# Mutating an antibody Fv against an Alteromonadaceae anti-sigma factor antagonist

The target was an anti-sigma factor antagonist from Alteromonadaceae, possibly a single domain of it: MKISTQALPQNELLISIEGEFDALGCQSTKNEWDAISTQDNQLDIVLDLSATTFLDSSGVGAIVFLFKRIRAKRGSMKICGANGQPLELLDLLRVHRAIPITSSLHH

The starting antibody Fv was: VH: EVKLDETGGGLVQPGRPMKLSCVASGFISDFYETNWVRQSPEKGLEWVAQIGYGLLGYETYYSDSVKGRFTISRDDSKSSVYLQMNNLRVEDMGIYYCTGETLGLEYWGQGTSVTVSS VL: DVVMTQTPLSLPVSLGDQASISCRSSQSLPYLGYFWDLRWYLQKPGQSPKVLIYKPRPRYSGVPDRFSGSGSGTDFTLKISRVEAEDLGVYFCSQDIQDVETFGGGTKLEIK

The two are predicted to dock like this:
């Protein structure tokens, strides 16, 4: 699992997840994820799952953890680009009820 | 086997409050979302309110017709969902169903009758 | 709000007939059905609604294969290939594309 970040216009932070967003991926990237979750510089988050090939309950937990931290700081979060198995899991768990999700790649 | 049992309906005067309860029996302790839906001869089936599950922070949503008057809540330790209805109006009259959804399965209770009359 | 319009309001049939019920939405619903759902329900007298079809095509468990759902965009159809006595009642469609569920007005399937 690989995490990358990019500053976007209008003070948004793009977070991109490549590979398997699962228990092992979360463990191997814990320090990076914690650092992203505690930063105060960009509070408008776009989580790009277009290169995410697998998502499990650990990955969903990490996403929700970030969402709750950002919401507590009066920021916003959305998910873009989810496809395949990750999209199916997000739909099944009703994540879109709390976190806006688009089915298309963002521009 | 999951069953939903609504209670708390009855006769109420306009402007007065009423609280509905919905108890889930069986082995499902968490519905991913739970709703109240009401049915009347004039309006048919009308969605009223929704509450999400604990992982998503129990997010709540309301129809425009009840916003500010009704409150949905849940207590997972009691397998219960509640609808607090304040300032009831004649247009709120009907059969109130509790619904639950998890893993693509949808459950409906048998309904509780709410009559709003002077 | 998305308005769901059902036709006909009443559908008289003889047992063994094919029946077709229409549901039209005021805005287009996505074909693949992620993060929205179009459902069909049957309500028998004195009972709560029971779901038959979701994401316009799959049947819920225990629903006979004489029921089929179809459609996309704004137009959706429930078909019953051979009506049986247990199929009589009021049919509803619903959708939830904007986290606000709305229902059709119902279609009463009844004996001629």
């Amino acid at each position: 699992m690989k995490i990358s970040t990019q500053a976007l216009p209008q003070n948004e932070l793009l977070i991109s997840i490549e590979g398997e967003f699962d228990a092992l991926g979360c463990q191997s990237t814990k320090n990076e994820w914690d650092a992203i979750s505690t930063q105060d510089n960009q509070l408008d988050i776009v989580l790009d799952l277009s290169a995410t090939t697998f998502l499990d309950s650990s990955g969903v937990g990490a996403i929700v953890f970030l969402f709750k931290r950002i919401r507590a700081k009066r920021g916003s979060m959305k998910i873009c680009g989810a496809n395949g198995q990750p999209l199916e899991l997000l739909d099944l768990l009703r994540v879109h009820r709390a976190i806006p999700i688009t089915s298309s790649l963002h521009h | 086997e999951v069953k939903l049992d609504e209670t708390g309906g009855g006769l109420v005067q306009p402007g007065r409050p009423m609280k509905l309860s919905c108890v889930a029996s069986g082995f499902i302790s968490d519905f991913y979302e739970t709703n109240w839906v009401r049915q009347s001869p004039e309006k048919g089936l009308e969605w009223v309110a929704q509450i999400g599950y604990g992982l998503l922070g129990y997010e709540t949503y309301y129809s425009d017709s009840v916003k500010g008057r009704f409150t949905i809540s849940r207590d997972d330790s009691k397998s219960s969902v509640y609808l607090q209805m304040n300032n009831l109006r004649v247009e709120d009259m009907g059969i109130y169903y509790c619904t639950g959804e998890t893993l693509g399965l949808e459950y409906w209770g048998q309904g509780t009758s709410v009559t709003v009359s002077s | 709000d998305v308005v769901m319009t059902q036709t006909p309001l009443s559908l008289p049939v003889s047992l063994g007939d094919q029946a077709s019920i229409s549901c039209r939405s005021s805005q287009s619903l996505p074909y693949l059905g992620y993060f929205w759902d179009l459902r069909w329900y049957l309500q028998k007298p004195g009972q709560s609604p029971k779901v038959l079809i979701y994401k316009p095509r799959p049947r819920y468990s225990g629903v006979p294969d004489r029921f089929s759902g179809s459609g996309s965009g704004t137009d959706f159809t429930l078909k019953i290939s051979r009506v049986e006595a247990e199929d009589l009642g009021v049919y509803f469609c619903s959708q939830d594309i904007q986290d606000v569920e709305t229902f059709g007005g119902g279609t009463k399937l009844e004996i001629k």

The site was mostly helical, mixing hydrophobic target residues (Val64, Leu87, Leu92, Leu93) with charged ones (Lys68, Arg71, Asp91, Arg94, Arg97). Heavy-chain Glu33 paired with target Arg94 and Arg97, while light-chain Lys55 paired with target Asp91. Numbering is sequential along each chain, rather than following an antibody scheme.

Every structure and binding verdict here came from computation, not experiment. Each mutant was built on, and compared with, the best design so far.

## Mutant 1

Heavy-chain Tyr32→Ser and Gly57→Tyr, with light-chain Tyr34→Met, came out behind in the prediction. Tyr32 had rested on target Leu92 and Leu93, Gly57 had grazed target Lys68, and Tyr34 had covered target Leu87, Glu88 and Asp91. The mutant had no reliable pose, so lost aromatic packing was only a possible cause.

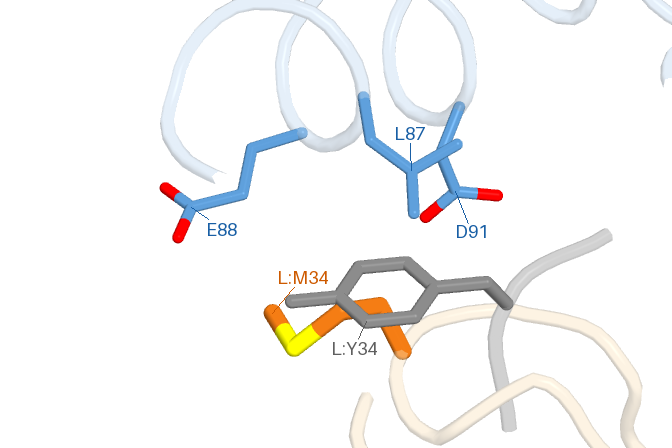
Light-chain Tyr34→Met near target Leu87, Glu88 and Asp91, with the old side chain gray, the new one orange and target residues blue. These views use one predicted model apiece and draw its polar contacts as dashes; the discussion ignores those that don't recur across predictions.

## Mutant 2

Heavy-chain Gly104→Asn plus light-chain Phe35→Tyr was inferior by the score and could not be placed confidently. Gly104 had skimmed target Leu92, while Phe35 had nestled among target Leu87, Leu90, Asp91, His96 and Ile101. A hydroxyl may have suited that largely greasy pocket poorly, or asparagine may have needed too much room.

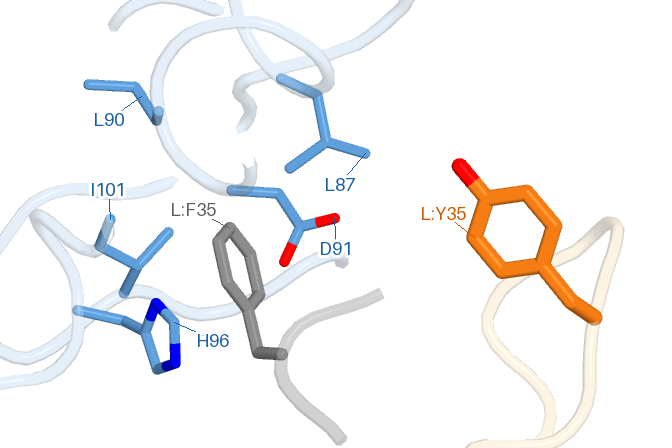
Light-chain Phe35→Tyr, overlaid on the earlier pose, with target Leu87, His96 and Ile101.

## Mutant 3

Heavy-chain Glu59→Asp made the antibody less likely to bind, by the model. Glu59 had formed a salt bridge with target Arg71. Aspartate keeps the charge on a shorter side chain, but with no dependable pose, the contacts could not explain the decline.

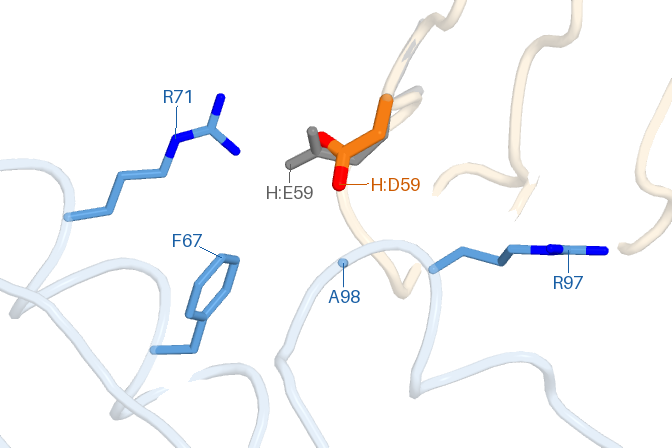
Heavy-chain Glu59→Asp, overlaid on the earlier pose, with target Arg71 and Arg97.

## Mutant 4

With heavy-chain Tyr53→Phe and light-chain Tyr34→Leu, the design fell behind in the prediction. Tyr53 had hydrogen-bonded to the backbone of target Leu93, which a phenylalanine side chain cannot do. Leucine also offered less surface for target Leu87 and Glu88. Either might have mattered, as the pose was uncertain.

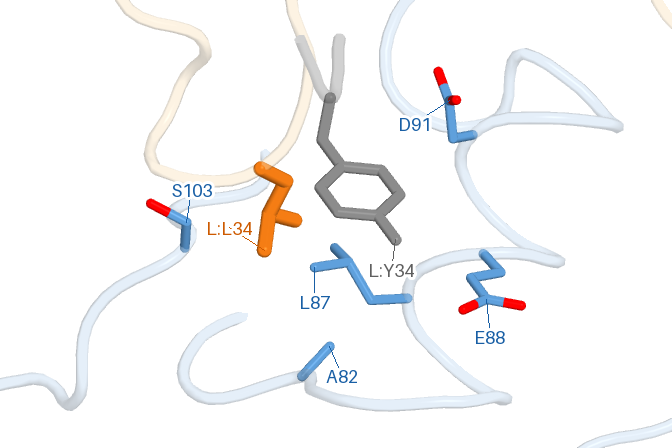
Light-chain Tyr34→Leu, overlaid on the earlier pose, with target Leu87, Glu88 and Asp91.

## Mutant 5

Heavy-chain Tyr53→Val and Leu55→Met, with light-chain Phe35→Trp, scored as inferior. Leu55 had lain against target Val64, its backbone bonding to target Lys68. Valine removed the Tyr53 hydroxyl, and tryptophan may have overfilled the Phe35 pocket, but no trustworthy pose emerged.

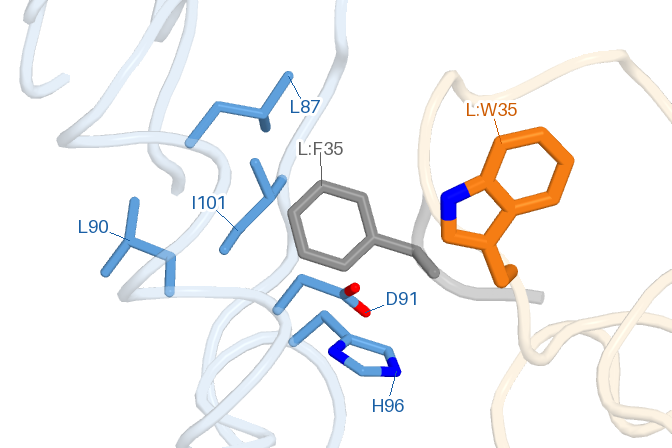
Light-chain Phe35→Trp, overlaid on the earlier pose, with target Leu87, Leu90 and Ile101.

## Mutant 6

Heavy-chain Gly54→Gln and Gly57→Lys, with light-chain Phe35→Asp, were less likely to bind, by the model, and left the pose unresolved. Both glycines had brushed target Lys68. The new lysine risked repulsion there, as did the aspartate beside target Asp91.

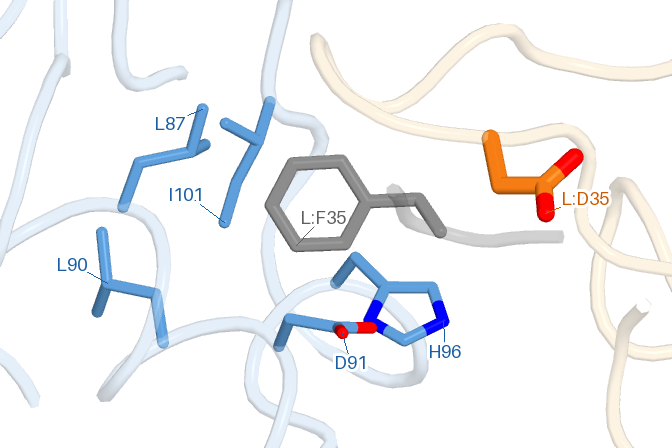
Light-chain Phe35→Asp, overlaid on the earlier pose, with target Leu87, Asp91 and Ile101.

## Mutant 7

Heavy-chain Tyr53→Trp, with light-chain Tyr34→Arg and Asp96→Glu, came out behind in the prediction. Asp96 had paired with target Arg97, and glutamate preserved its charge. Replacing the tyrosines that met target Leu93 and Leu87 was chemically more drastic, though without a credible pose no culprit could be identified.

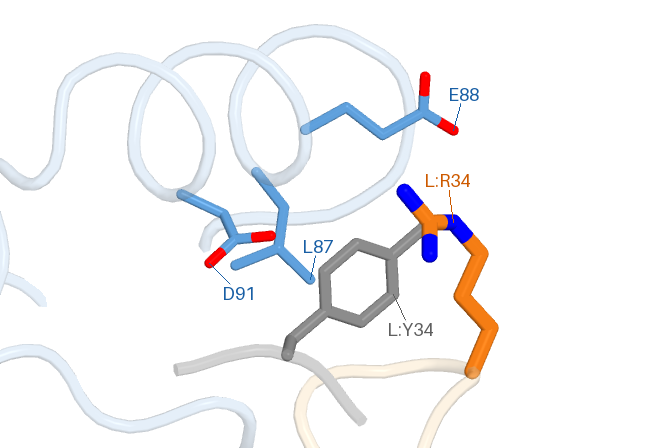
Light-chain Tyr34→Arg, overlaid on the earlier pose, with target Leu87, Glu88 and Asp91.

## Mutant 8

The score rated heavy-chain Tyr32→Ser plus light-chain Phe35→Ile inferior, and the placement was unreliable. Serine was probably too small to cover target Leu92 and Leu93. Isoleucine stayed hydrophobic, but branches close to the backbone and may have fitted differently against target Leu87 and Ile101.

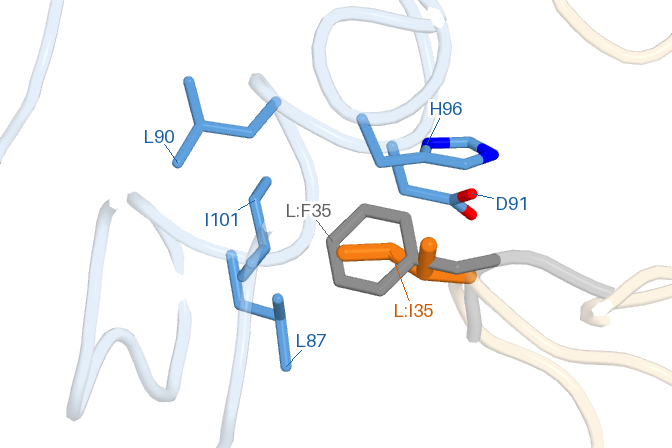
Light-chain Phe35→Ile with target Leu87, His96 and Ile101.

## Mutant 9

Heavy-chain Glu59→Arg and Gly104→Ser, with light-chain Tyr34→Phe, lowered the modelled likelihood of binding. Arginine put positive charge where glutamate had paired with target Arg71, inviting repulsion. The other mutations, near target Leu92 and Glu88, were milder, but no firm pose separated their effects. The starting Fv remained the best design so far.

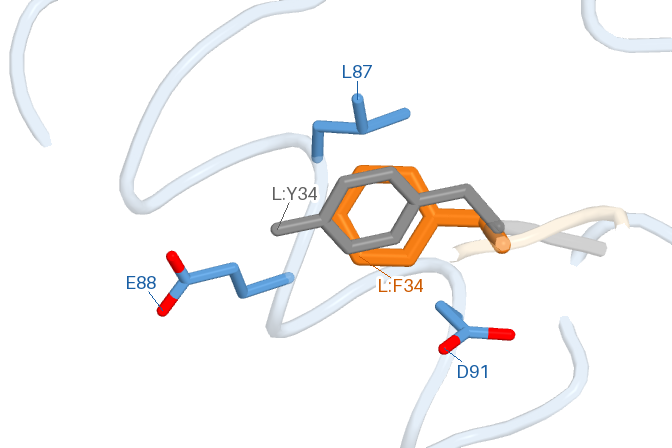
Light-chain Tyr34→Phe, overlaid on the earlier pose, with target Leu87, Glu88 and Asp91.

## Mutant 10

Heavy-chain Glu101→Tyr plus light-chain Gln98→Gly came out ahead in the prediction. Position 101 traded a salt bridge with target Arg94 for packing against it, plausibly because aromatic rings sit well against arginine. Gln98 had made no lasting contact, whereas the glycine backbone hydrogen-bonded to target Arg97. Either could have helped, and both were carried forward.

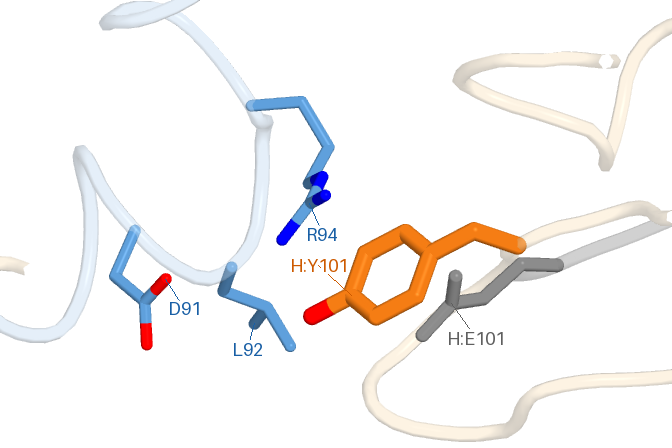
Heavy-chain Glu101→Tyr with target Asp91, Leu92 and Arg94.

## Mutant 11

Heavy-chain Leu56→Glu plus light-chain Arg39→His was far inferior by the score, with no convincing pose. Leu56 had leaned on target Ala98, a nonpolar spot probably ill-suited to a carboxylate. Arg39 had sat near the like-charged target Arg94, but any relief from replacing it did not rescue the pair.

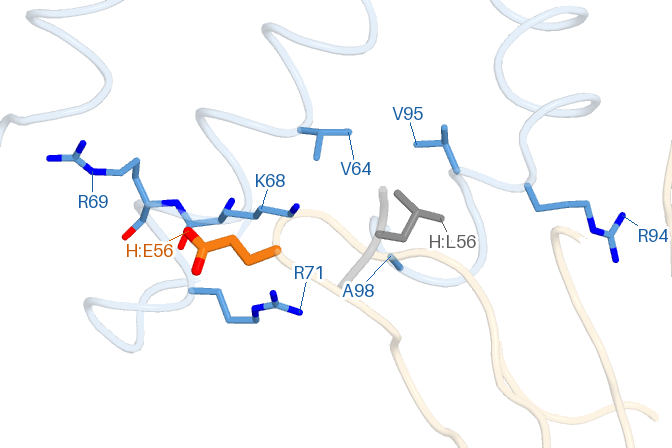
Heavy-chain Leu56→Glu, overlaid on the earlier pose, with target Val64, Val95 and Ala98.

## Mutant 12

Heavy-chain Glu59→Pro alone made the design far more likely to bind, by the model, and was kept. The salt bridge to target Arg71 vanished, and proline made no persistent contact.

Elsewhere, heavy-chain Phe31 reached target Leu93, heavy-chain Leu55 met target Gly61, and heavy-chain Tyr101 hydrogen-bonded to the backbone of target Leu92. Heavy-chain Tyr32 lost touch with target Arg94. Proline restricts the backbone, so it may have steadied CDR-H2 in a way that neither aspartate nor arginine could.

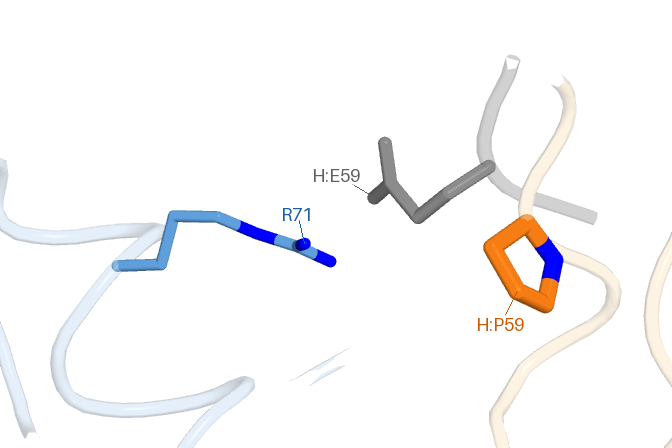
Heavy-chain Glu59→Pro with target Arg71.

## Mutant 13

Heavy-chain Leu103→Phe with light-chain Phe35→Asp fell far behind in the prediction. Leu103 had touched target Leu92; phenylalanine added packing on target Leu93 and a backbone hydrogen bond to Leu92. However, Asp35 gave up the whole pocket, including backbone bonds to target Asp91 and His96, and heavy-chain Tyr101 lost its bond to target Leu92. Vacating the pocket probably outweighed the gains.

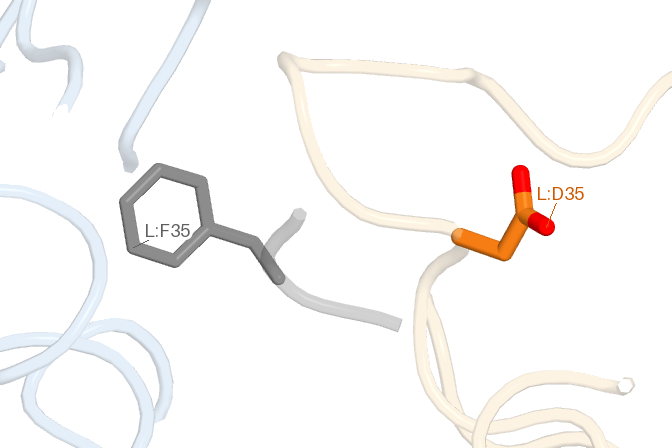
Light-chain Phe35→Asp, with the old binder overlaid on the new pose and no target residue close enough to draw.

## Mutant 14

Light-chain Tyr31→Glu, Phe35→Leu and Asp96→Glu together proved superior by the score. Neither residue at 31 steadily touched the target. Leu35 still packed against target Leu87, Asp91, His96 and Ile101, although it lost Leu90 and the backbone bond to His96. Glu96 maintained salt bridges to target Arg94 and Arg97.

Meanwhile, heavy-chain Leu55 moved from target Val60 and Gly61 back to Val64 and Lys68, and heavy-chain Pro59 settled against target Arg97. The contacts did not single out a cause, and all three mutations were retained.

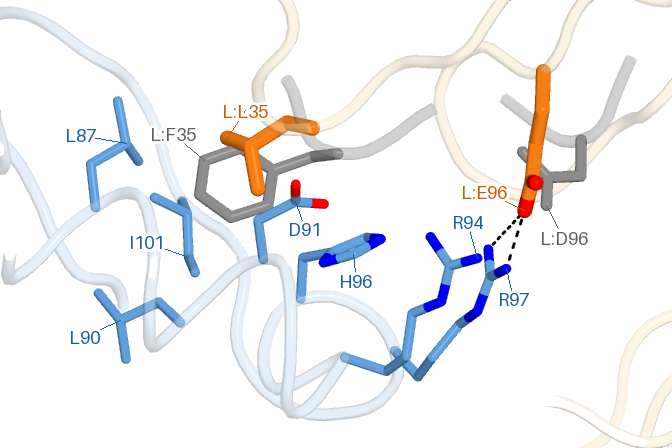
Light-chain Phe35→Leu and Asp96→Glu with target Leu87, Asp91, Arg94, Arg97 and Ile101.

## Mutant 15

Heavy-chain Leu55→Ile, Gly57→Gln and Leu103→Gly left the design less likely to bind, by the model. Ile55 stayed on target Val64 but lost the backbone bond to target Lys68. Unlike glycine, Gln57 packed against target Lys68 and Arg71, hydrogen-bonding to the latter. Position 103, already peripheral, now only grazed target Leu92. The new contacts apparently failed to compensate.

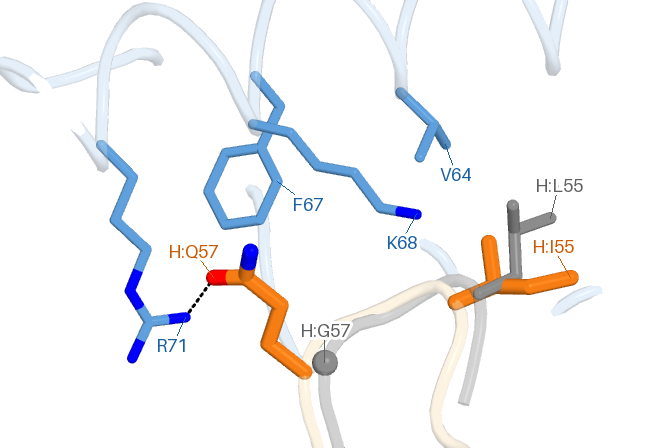
Heavy-chain Leu55→Ile and Gly57→Gln with target Val64, Lys68 and Arg71.

## Mutant 16

Heavy-chain Leu56→Tyr was far inferior by the score. Tyrosine kept leucine's contacts with target Val95 and Ala98, added Val64 and Arg94, and hydrogen-bonded to the Leu93 backbone. Heavy-chain Tyr32 also gained packing. But heavy-chain Tyr53 lost its own bond to target Leu93, and heavy-chain Gln50 stopped packing on target Arg97. The larger ring may have displaced better-placed neighbors.

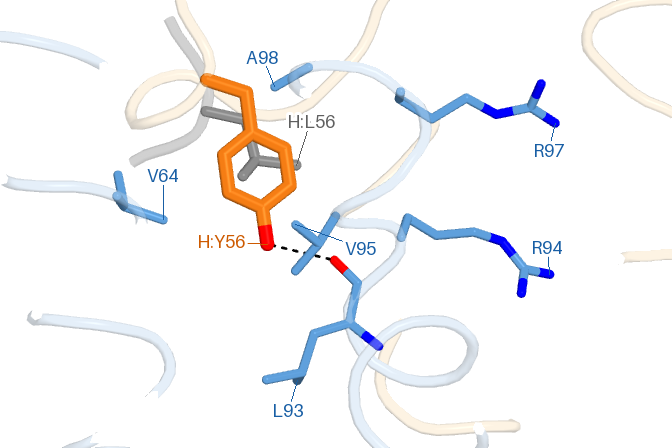
Heavy-chain Leu56→Tyr with target Val64, Leu93, Val95 and Ala98.

## Mutant 17

Heavy-chain Tyr53→Met, Gly54→Thr and Leu55→Ser came out far behind in the prediction. Met53 packed on target Leu93 and Arg94 without tyrosine's hydrogen bond. Thr54, like glycine, hardly reached target Lys68, and Ser55 only skimmed target Val64 and Lys68. The pose shifted, and heavy-chain Pro59 and Tyr61 lost their packing on target Arg97, suggesting that CDR-H2 had helped position the antibody.

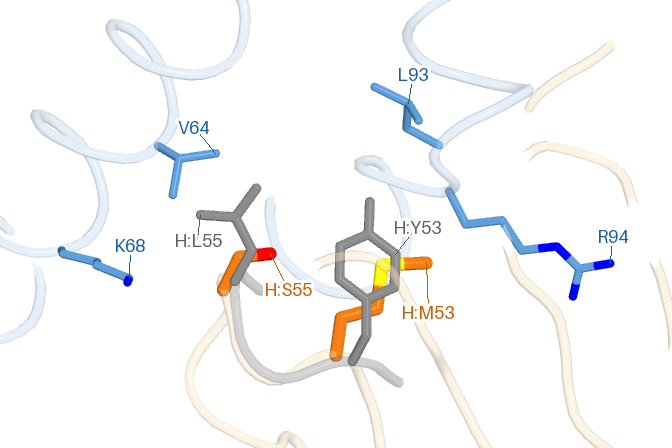
Heavy-chain Leu55→Ser and Tyr53→Met with target Val64, Lys68, Leu93 and Arg94.

## Mutant 18

Heavy-chain Glu33→Ile and Tyr101→Trp, with light-chain Tyr34→Trp, were far less likely to bind, by the model. Isoleucine could not reproduce the Glu33 salt bridges to target Arg94 and Arg97, and the tryptophans added bulk where tyrosines had met target Arg94, Leu87 and Glu88. With the pose undetermined, either explanation remained possible.

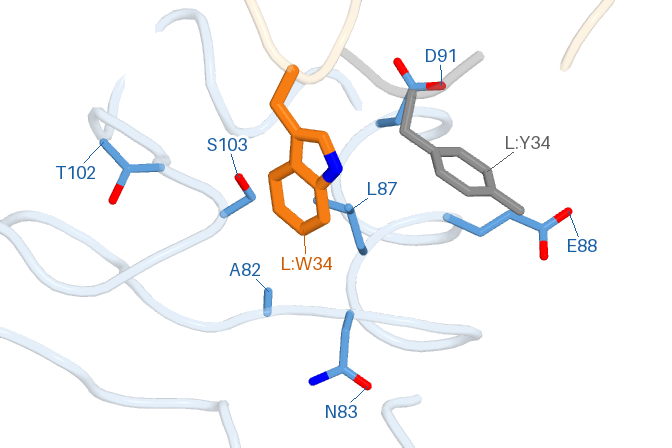
Light-chain Tyr34→Trp, overlaid on the earlier pose, with target Leu87, Glu88 and Asp91.

## The best design and what the target wants

Mutant 14 was the best overall, far ahead of the start in the prediction and with a confidently modelled interface. It carried heavy-chain Glu59→Pro and Glu101→Tyr, plus light-chain Tyr31→Glu, Phe35→Leu, Asp96→Glu and Gln98→Gly.

Its sequence was: VH: EVKLDETGGGLVQPGRPMKLSCVASGFISDFYETNWVRQSPEKGLEWVAQIGYGLLGYPTYYSDSVKGRFTISRDDSKSSVYLQMNNLRVEDMGIYYCTGYTLGLEYWGQGTSVTVSS VL: DVVMTQTPLSLPVSLGDQASISCRSSQSLPELGYLWDLRWYLQKPGQSPKVLIYKPRPRYSGVPDRFSGSGSGTDFTLKISRVEAEDLGVYFCSQEIGDVETFGGGTKLEIK

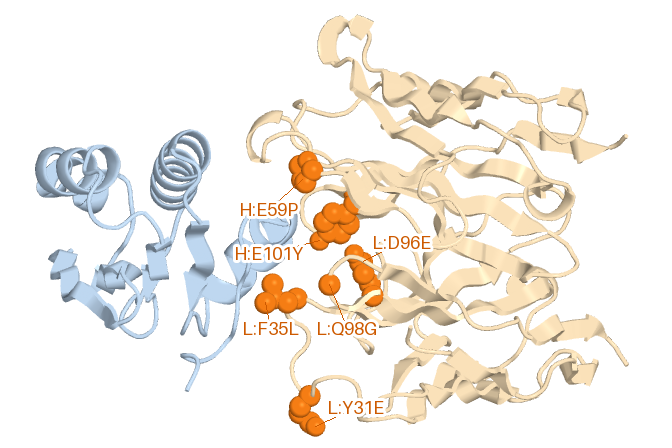
The final complex, with the target pale blue, the binder pale orange and side chains that differ from the start as orange spheres.

The predictions favored surrounding target Arg94 and Arg97 with acids (heavy-chain Glu33, light-chain Glu96 and Asp99), aromatic packing (heavy-chain Tyr61 and Tyr101) and hydrogen bonds (heavy-chain Gln50, the light-chain Gly98 backbone). On the neighboring patch, they favored a hydrophobic residue such as leucine at light-chain 35, between target Leu87 and Ile101, with light-chain Tyr34 alongside and light-chain Lys55 pairing with target Asp91.

In heavy-chain CDR-H2, they favored Tyr53 bonding to the target Leu93 backbone, leucines at 55 and 56 against target Val64, Val95 and Ala98, and Pro59, the only individually demonstrated gain. The salt bridge to target Arg71 was dispensable.

The predictions argued against tyrosine at heavy-chain 56 and aspartate at heavy-chain 59. Less certainly, because other mutations accompanied them, they disfavored acids at light-chain 35 or heavy-chain 56, and replacing heavy-chain Glu33, Tyr53 or Leu55, or light-chain Tyr34.